# Mutational analysis of a minibinder against a TfoX N-terminal domain-containing protein

The target was a TfoX N-terminal domain-containing protein from Paracoccaceae, represented by this sequence: MAIDPGAAEMMRDDLSALDGISEKKMFGGLGFMRGGHMLTGVMSTGALLYRVGKPREAVALALPGVAVMAMADRVMGGFVMLTGEAQADDDSRARLLALALENVSELPPKE

The starting design was a minibinder of 77 residues: SEEELRKLAKRLESMTPNEALDLFAEMWAEGEATIEDAVVFYKFLKRKGAEKAAKEFIRMLREAGLSEEEIEEIKNA

All structures and binding effects described here were inferred by computation, and none was measured.

The site comprised methionine-rich strands and loops, together with Phe27 and several charged residues. In the starting model, Trp28 on binder helix 2 lay against target Met26, Phe27, Met43, Leu49, Met69 and Met71, while further nonpolar binder side chains gathered around Phe27. Acidic binder residues paired with target Arg51, Arg74 and Lys110. Each trial introduced mutations into the best binder so far, termed the parent sequence.

1. Asn18Glu/Leu61Phe ranked about the same as the starting design, which remained the parent sequence. On helix 2, Glu18 turned a hydrogen bond with target Arg74 into a salt bridge, and on helix 4, Phe61 met target Phe27 as leucine had. Binder Ala33 lost contact with target Phe27, and binder Met60 with target Arg74, possibly offsetting any benefit.

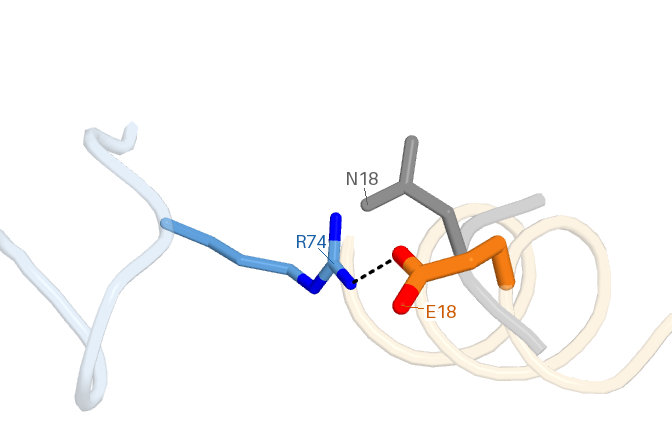
Asn18Glu is shown beside target Arg74, with the old side chain in gray, the new one in orange and the target in blue. Only one of the repeated predictions is pictured each time, with dashes for its possible hydrogen bonds; a bond that most other predictions lack is treated as absent in the text.

2. Gly31Ala/Leu66Met was computed to be neutral and was not retained. In the loop after helix 2, Ala31 kept the backbone hydrogen bond to target Lys24 and added packing against target Lys24, Met26 and Met33. Met66, in a later loop, preserved the contact with target Phe27. The extra packing brought no evident net advantage.

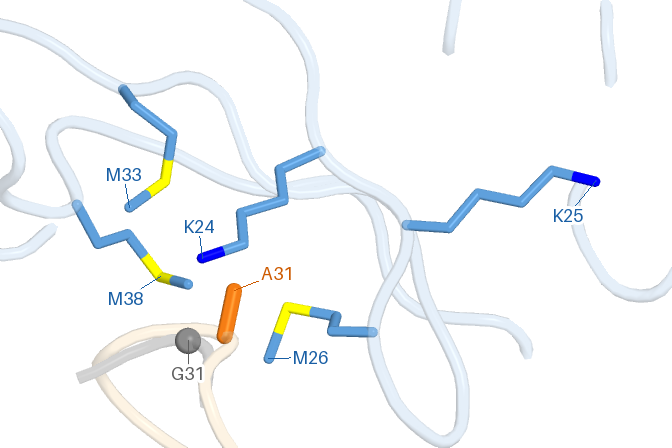
Gly31Ala is shown with target Lys24, Lys25, Met26, Met33 and Met38.

3. Glu56His/Leu61Arg, both on helix 4, ranked far worse and was discarded. No reliable complex was predicted. In the parent sequence, Glu56 had paired with target Arg74 while lying near the like-charged Asp73, and Leu61 had rested on target Phe27. Forcing a charge into that nonpolar cluster was a plausible cause, although the mutations were not separated.

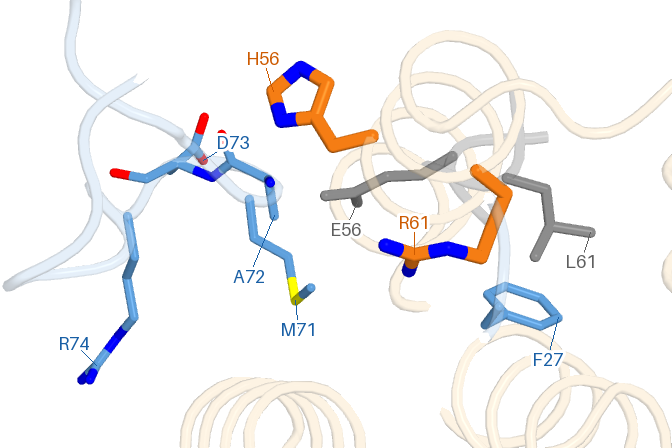
Glu56His/Leu61Arg is shown with target Phe27 and the segment from Met71 to Arg74.

4. The Asn18Tyr/Thr34Ile/Met60Asp variant was expected to be a far weaker binder and was rejected. It could not be placed on the target with confidence. Previously, Asn18 had hydrogen-bonded to target Arg74, loop residue Thr34 had grazed target Phe27, and Met60 on helix 4 had covered target Met71 and Arg74. The cost of burying aspartate against methionine may have contributed.

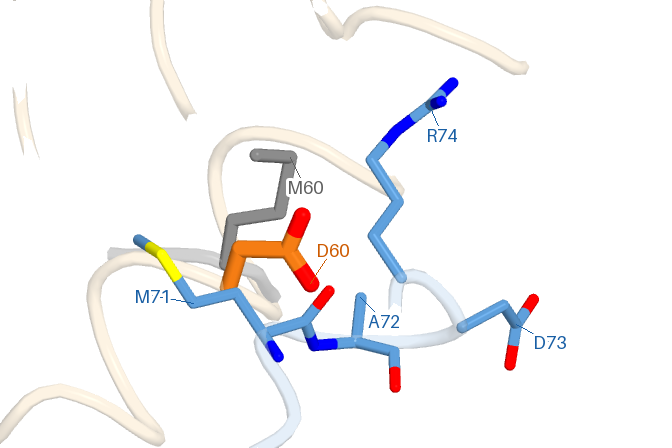
Met60Asp is superimposed on the earlier design's pose, beside target Met71, Ala72, Asp73 and Arg74.

5. Ala25Leu/Ala29Gly ranked better and became the parent sequence. On helix 2, Ala25 had reached only target Met76, whereas leucine also reached Met71 and Arg74. One turn along, glycine gave up alanine's packing against target Phe79, and elsewhere binder Ala64 gained contact with target Met71. Leucine probably filled the space along this target loop more fully, perhaps with glycine making room, but neither was tested alone.

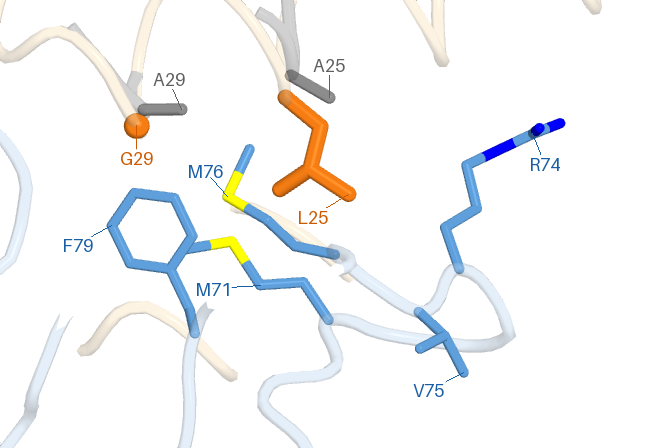
Ala25Leu/Ala29Gly is shown with target Met71, Arg74, Val75, Met76 and Phe79.

6. Leu21Tyr/Leu66Met/Ile74Val was expected to reduce affinity and was dropped. Tyr21 on helix 2 still met target Arg74, and Met66 still met target Phe27, but shortening binder Ile74 on helix 5 removed its Phe27 contact. Binder Leu25, Ile35 and Glu56 also disengaged from target Met71, Phe27 and Arg74, respectively. These losses apparently outweighed a new hydrogen bond between binder Glu30 and target His37.

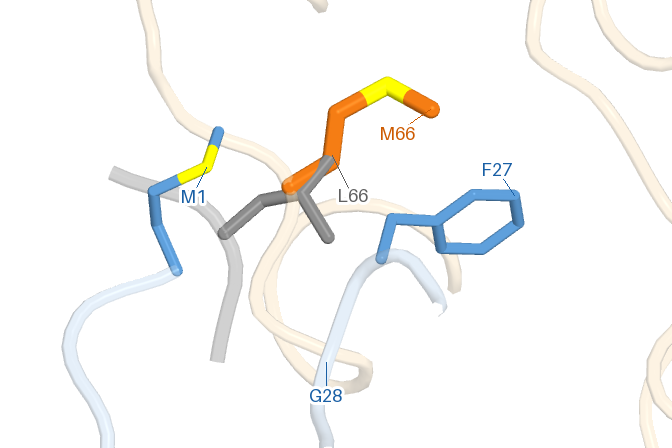
Leu66Met is shown near target Met1, Phe27 and Gly28.

7. Glu56Asp/Gly65Asp left the ranking essentially unchanged, so the parent sequence stood. The shorter Asp56 lost the salt bridge to target Arg74, while loop residue Asp65 hydrogen-bonded to and lay against target Ser44, which glycine had bonded through its backbone. Binder Asn18 and Arg59 gained hydrogen bonds to target Arg74 and Ala72, but binder Ala64 left target Met71. Gains and losses may have cancelled.

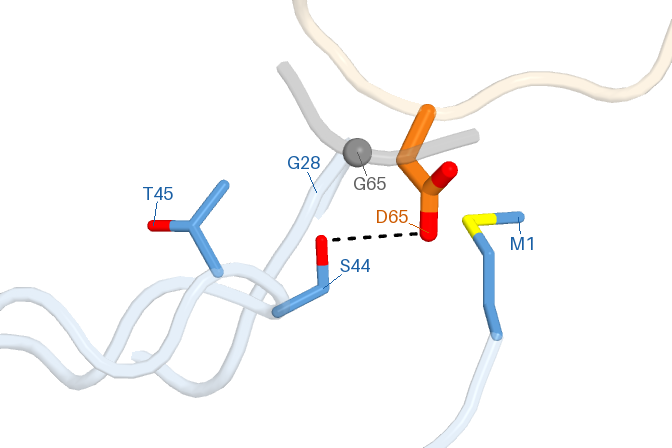
Gly65Asp is shown with target Met1, Gly28, Ser44 and Thr45.

8. Asp22Lys/Trp28Tyr was expected neither to help nor to hurt, and was not adopted. Charge reversal on helix 2 removed a salt bridge to target Arg74. Tyrosine no longer reached target Met43, Leu49 or Met69, but retained Met26, Phe27, Met71 and Met76, including the hydrogen bond to the Phe27 backbone. That remaining packing, with a new bond from binder Glu30 to target His37, may explain the tolerance.

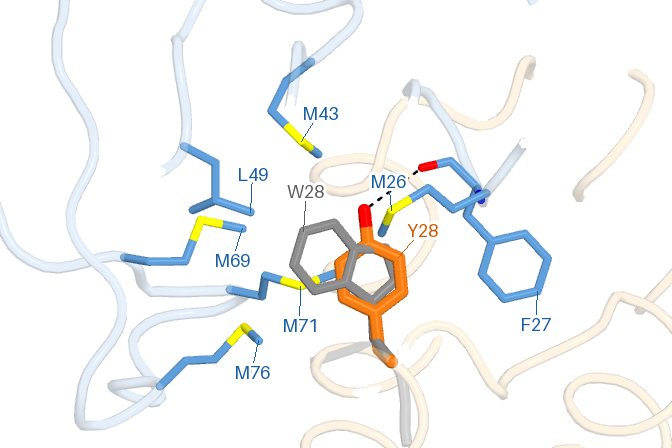
Trp28Tyr is shown among target Met26, Phe27, Met43, Leu49, Met69, Met71 and Met76.

9. Leu23Tyr/Lys55Glu ranked about level with the parent sequence and was set aside. Neither position, on helices 2 and 4, engaged the target consistently before or after mutation, which fitted the outcome. Elsewhere, binder Glu30 gained the bond to target His37, and binder Arg59 lost its packing against target Ala72.

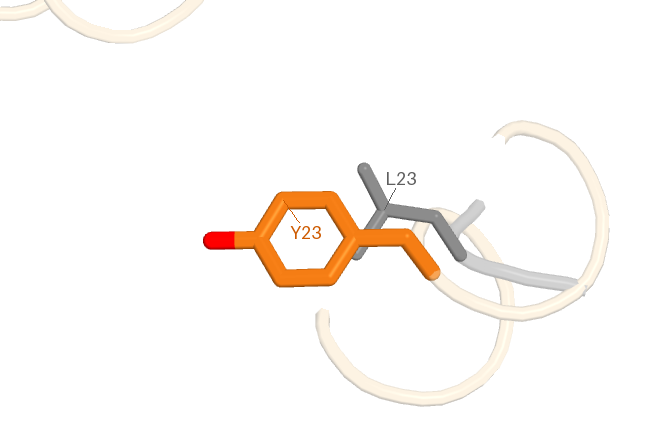
Leu23Tyr is shown with no target residue near enough to draw.

10. Met60Ile/Leu66Ala was computed to be favorable and was carried forward. Ile60 kept methionine's contact with target Met71 but not Ala72, and Ala66 still reached target Phe27. Binder Gly65 formed a backbone-to-backbone hydrogen bond with target Gly28, while binder Trp28 lost its bond to the target Phe27 backbone. The more compact side chains may have let the loop after helix 4 settle against the target, although their separate roles were unresolved.

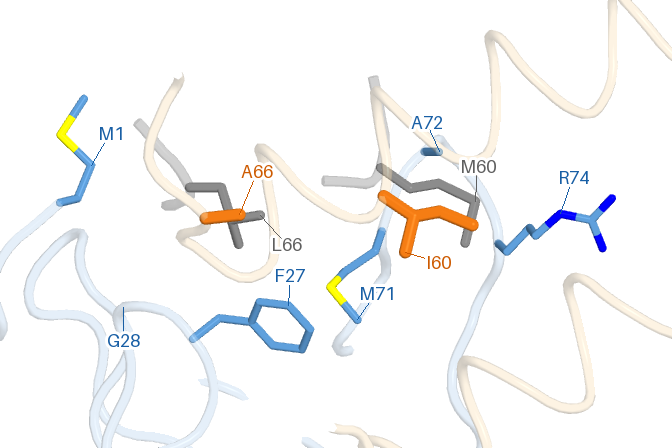
Met60Ile/Leu66Ala is shown with target residues including Phe27, Gly28, Met71 and Ala72.

11. Glu26Lys/Ile74Val was expected to hurt and was not kept. These positions on helices 2 and 5 made no persistent target contact in either design, suggesting an indirect effect. Binder Trp28 exchanged its packing against target Phe27 for a hydrogen bond to that residue's backbone, and binder Ala38 gained a Phe27 contact. The bond between binder Gly65 and target Gly28 disappeared, which may have contributed.

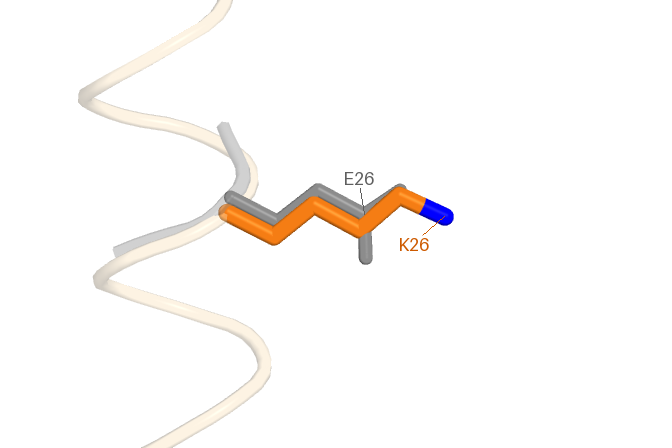
Glu26Lys is shown without target residues, none being close enough.

12. Trp28Tyr/Ile60Val/Glu63Asp ranked worse, leaving the parent sequence in place. Tyr28 again fell short of target Met43, Leu49 and Met69. On helix 4, Val60 and Asp63 both stayed against target Met71, and Asp63 kept the bond to the target Ala72 backbone, but binder Leu25 lost its Met71 contact. Since tyrosine had been tolerated in trial 8, shrinking several neighbors of Met71 together may have loosened the fit.

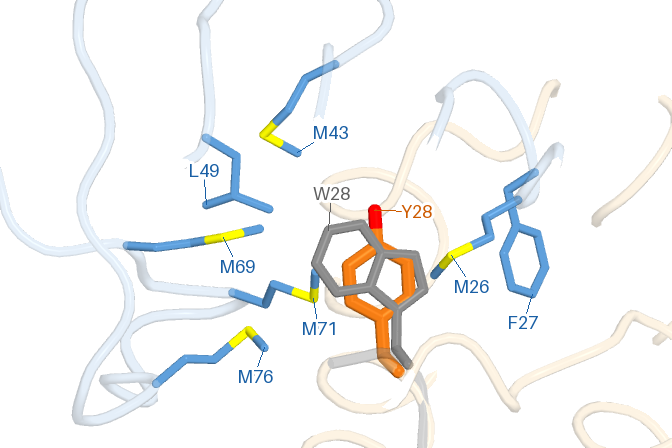
Trp28Tyr is shown with target residues including Phe27, Met43, Leu49, Met69 and Met71.

13. Thr34Asn/Phe41Val was computed to be unfavorable and was discarded. Asn34, like threonine, only brushed target Phe27, and position 41 on helix 3 had no stable target contact. Binder Leu25 nevertheless separated from target Met76. The mutated residues' contacts did not explain the result, although removing an aromatic ring might have disturbed the binder's own packing.

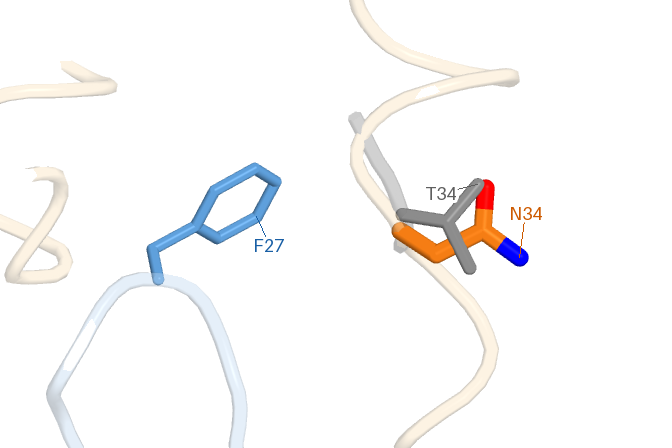
Thr34Asn is shown beside target Phe27.

14. With Trp28Leu/Gly29Leu/Arg59Gln, the design was expected to be a weaker binder and was rejected. Leu28 retained only target Phe27 and Met71, while Leu29 picked up target Met69, Met76 and Phe79. On helix 4, Gln59 stayed against target Ala72 but lost the salt bridge to Asp73. Backbone bonds from binder Gly31 and Gly65 to target Lys24 and Gly28 also vanished, suggesting that the redistributed bulk had shifted the binder.

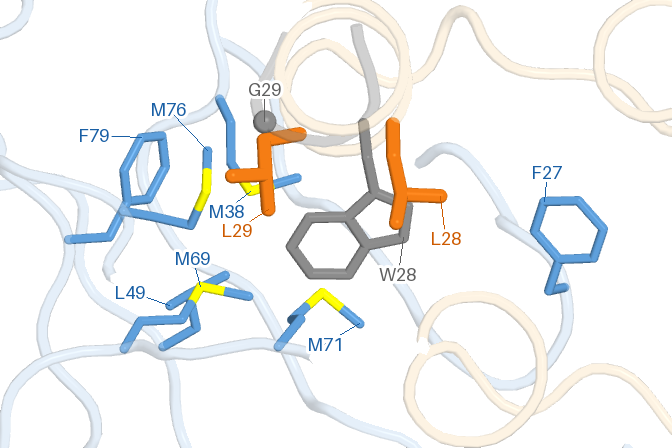
Trp28Leu/Gly29Leu is shown with target residues including Phe27, Met69, Met71, Met76 and Phe79.

15. Glu30Pro/Glu56Met was expected to reduce affinity greatly and was dropped. The prediction gave no dependable binding arrangement. Glu30, at the end of helix 2, had bonded to target His37 and formed salt bridges with Arg51 and Lys110. Proline could supply none of these and might have distorted the helix. It seemed the likelier cause, since the bridge from binder Glu56 to target Arg74 had been lost without net penalty in trial 7.

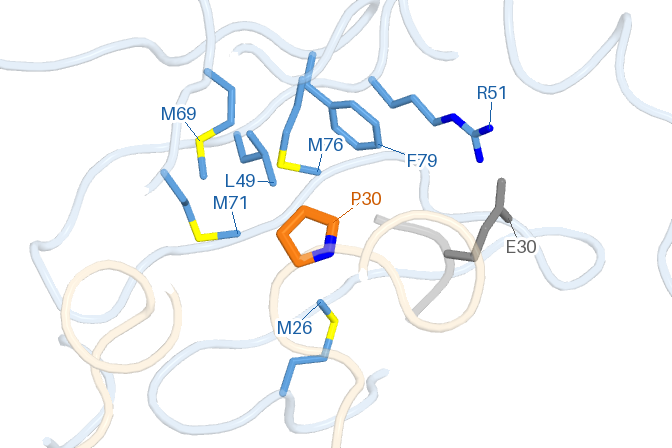
Glu30Pro is superimposed on the earlier design's pose, with target residues including Leu49, Arg51 and Phe79.

16. Ile35Leu/Glu56Gln/Phe57Leu was expected to enhance affinity and was adopted. Leu35 on helix 3 largely withdrew from target Phe27, Gln56 gave up the salt bridge to target Arg74, and position 57 on helix 4 remained without a lasting target contact. The only gain was packing between binder Ala64 and target Phe27. These contacts accounted poorly for the improvement, which may have reflected repacking within the binder.

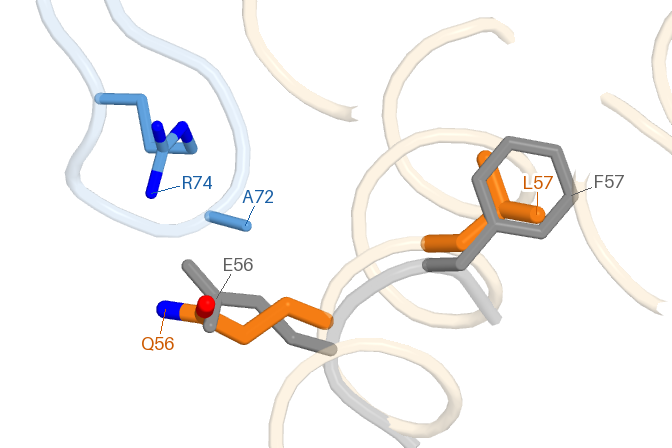
Glu56Gln/Phe57Leu is shown with target Ala72 and Arg74.

The best design overall came from trial 16 and carried Ala25Leu/Ala29Gly/Ile35Leu/Glu56Gln/Phe57Leu/Met60Ile/Leu66Ala. It ranked far better than the starting design, and its interface was predicted with confidence.

Its sequence was: SEEELRKLAKRLESMTPNEALDLFLEMWGEGEATLEDAVVFYKFLKRKGAEKAAKQLIRILREAGASEEEIEEIKNA

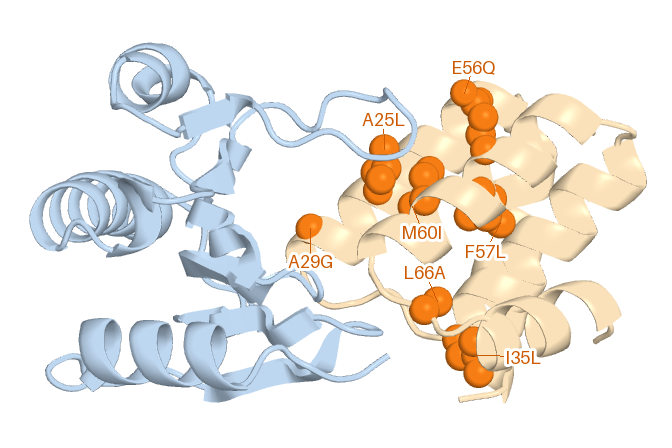
The whole final complex is shown with the target in pale blue, the binder in pale orange and the side chains that differ from the start as orange spheres.

Taken together, the predictions favored a nonpolar center fitted to target Phe27 and the nearby methionines. On the binder, this meant a large aromatic residue at position 28, where tryptophan reached furthest, with Leu25 and Gly29 alongside and Ile60 against target Met71. Binder Phe24, Leu61, Ala64 and Ala66 surrounded target Phe27, while binder Gly31 and Gly65 offered backbone hydrogen bonds to target Lys24 and Gly28.

At the rim, the favored designs kept acidic Glu30 and Glu32 facing the basic patch of target Arg51 and Lys110, Arg59 paired with target Asp73, and Glu63 bonded to the target Ala72 backbone. Individual salt bridges to target Arg74 appeared dispensable. The predictions argued against charge at binder positions 60 and 61, proline at 30, leucine at both 28 and 29, and valine at 41 or 74, although each of these cautions rested on variants carrying several mutations.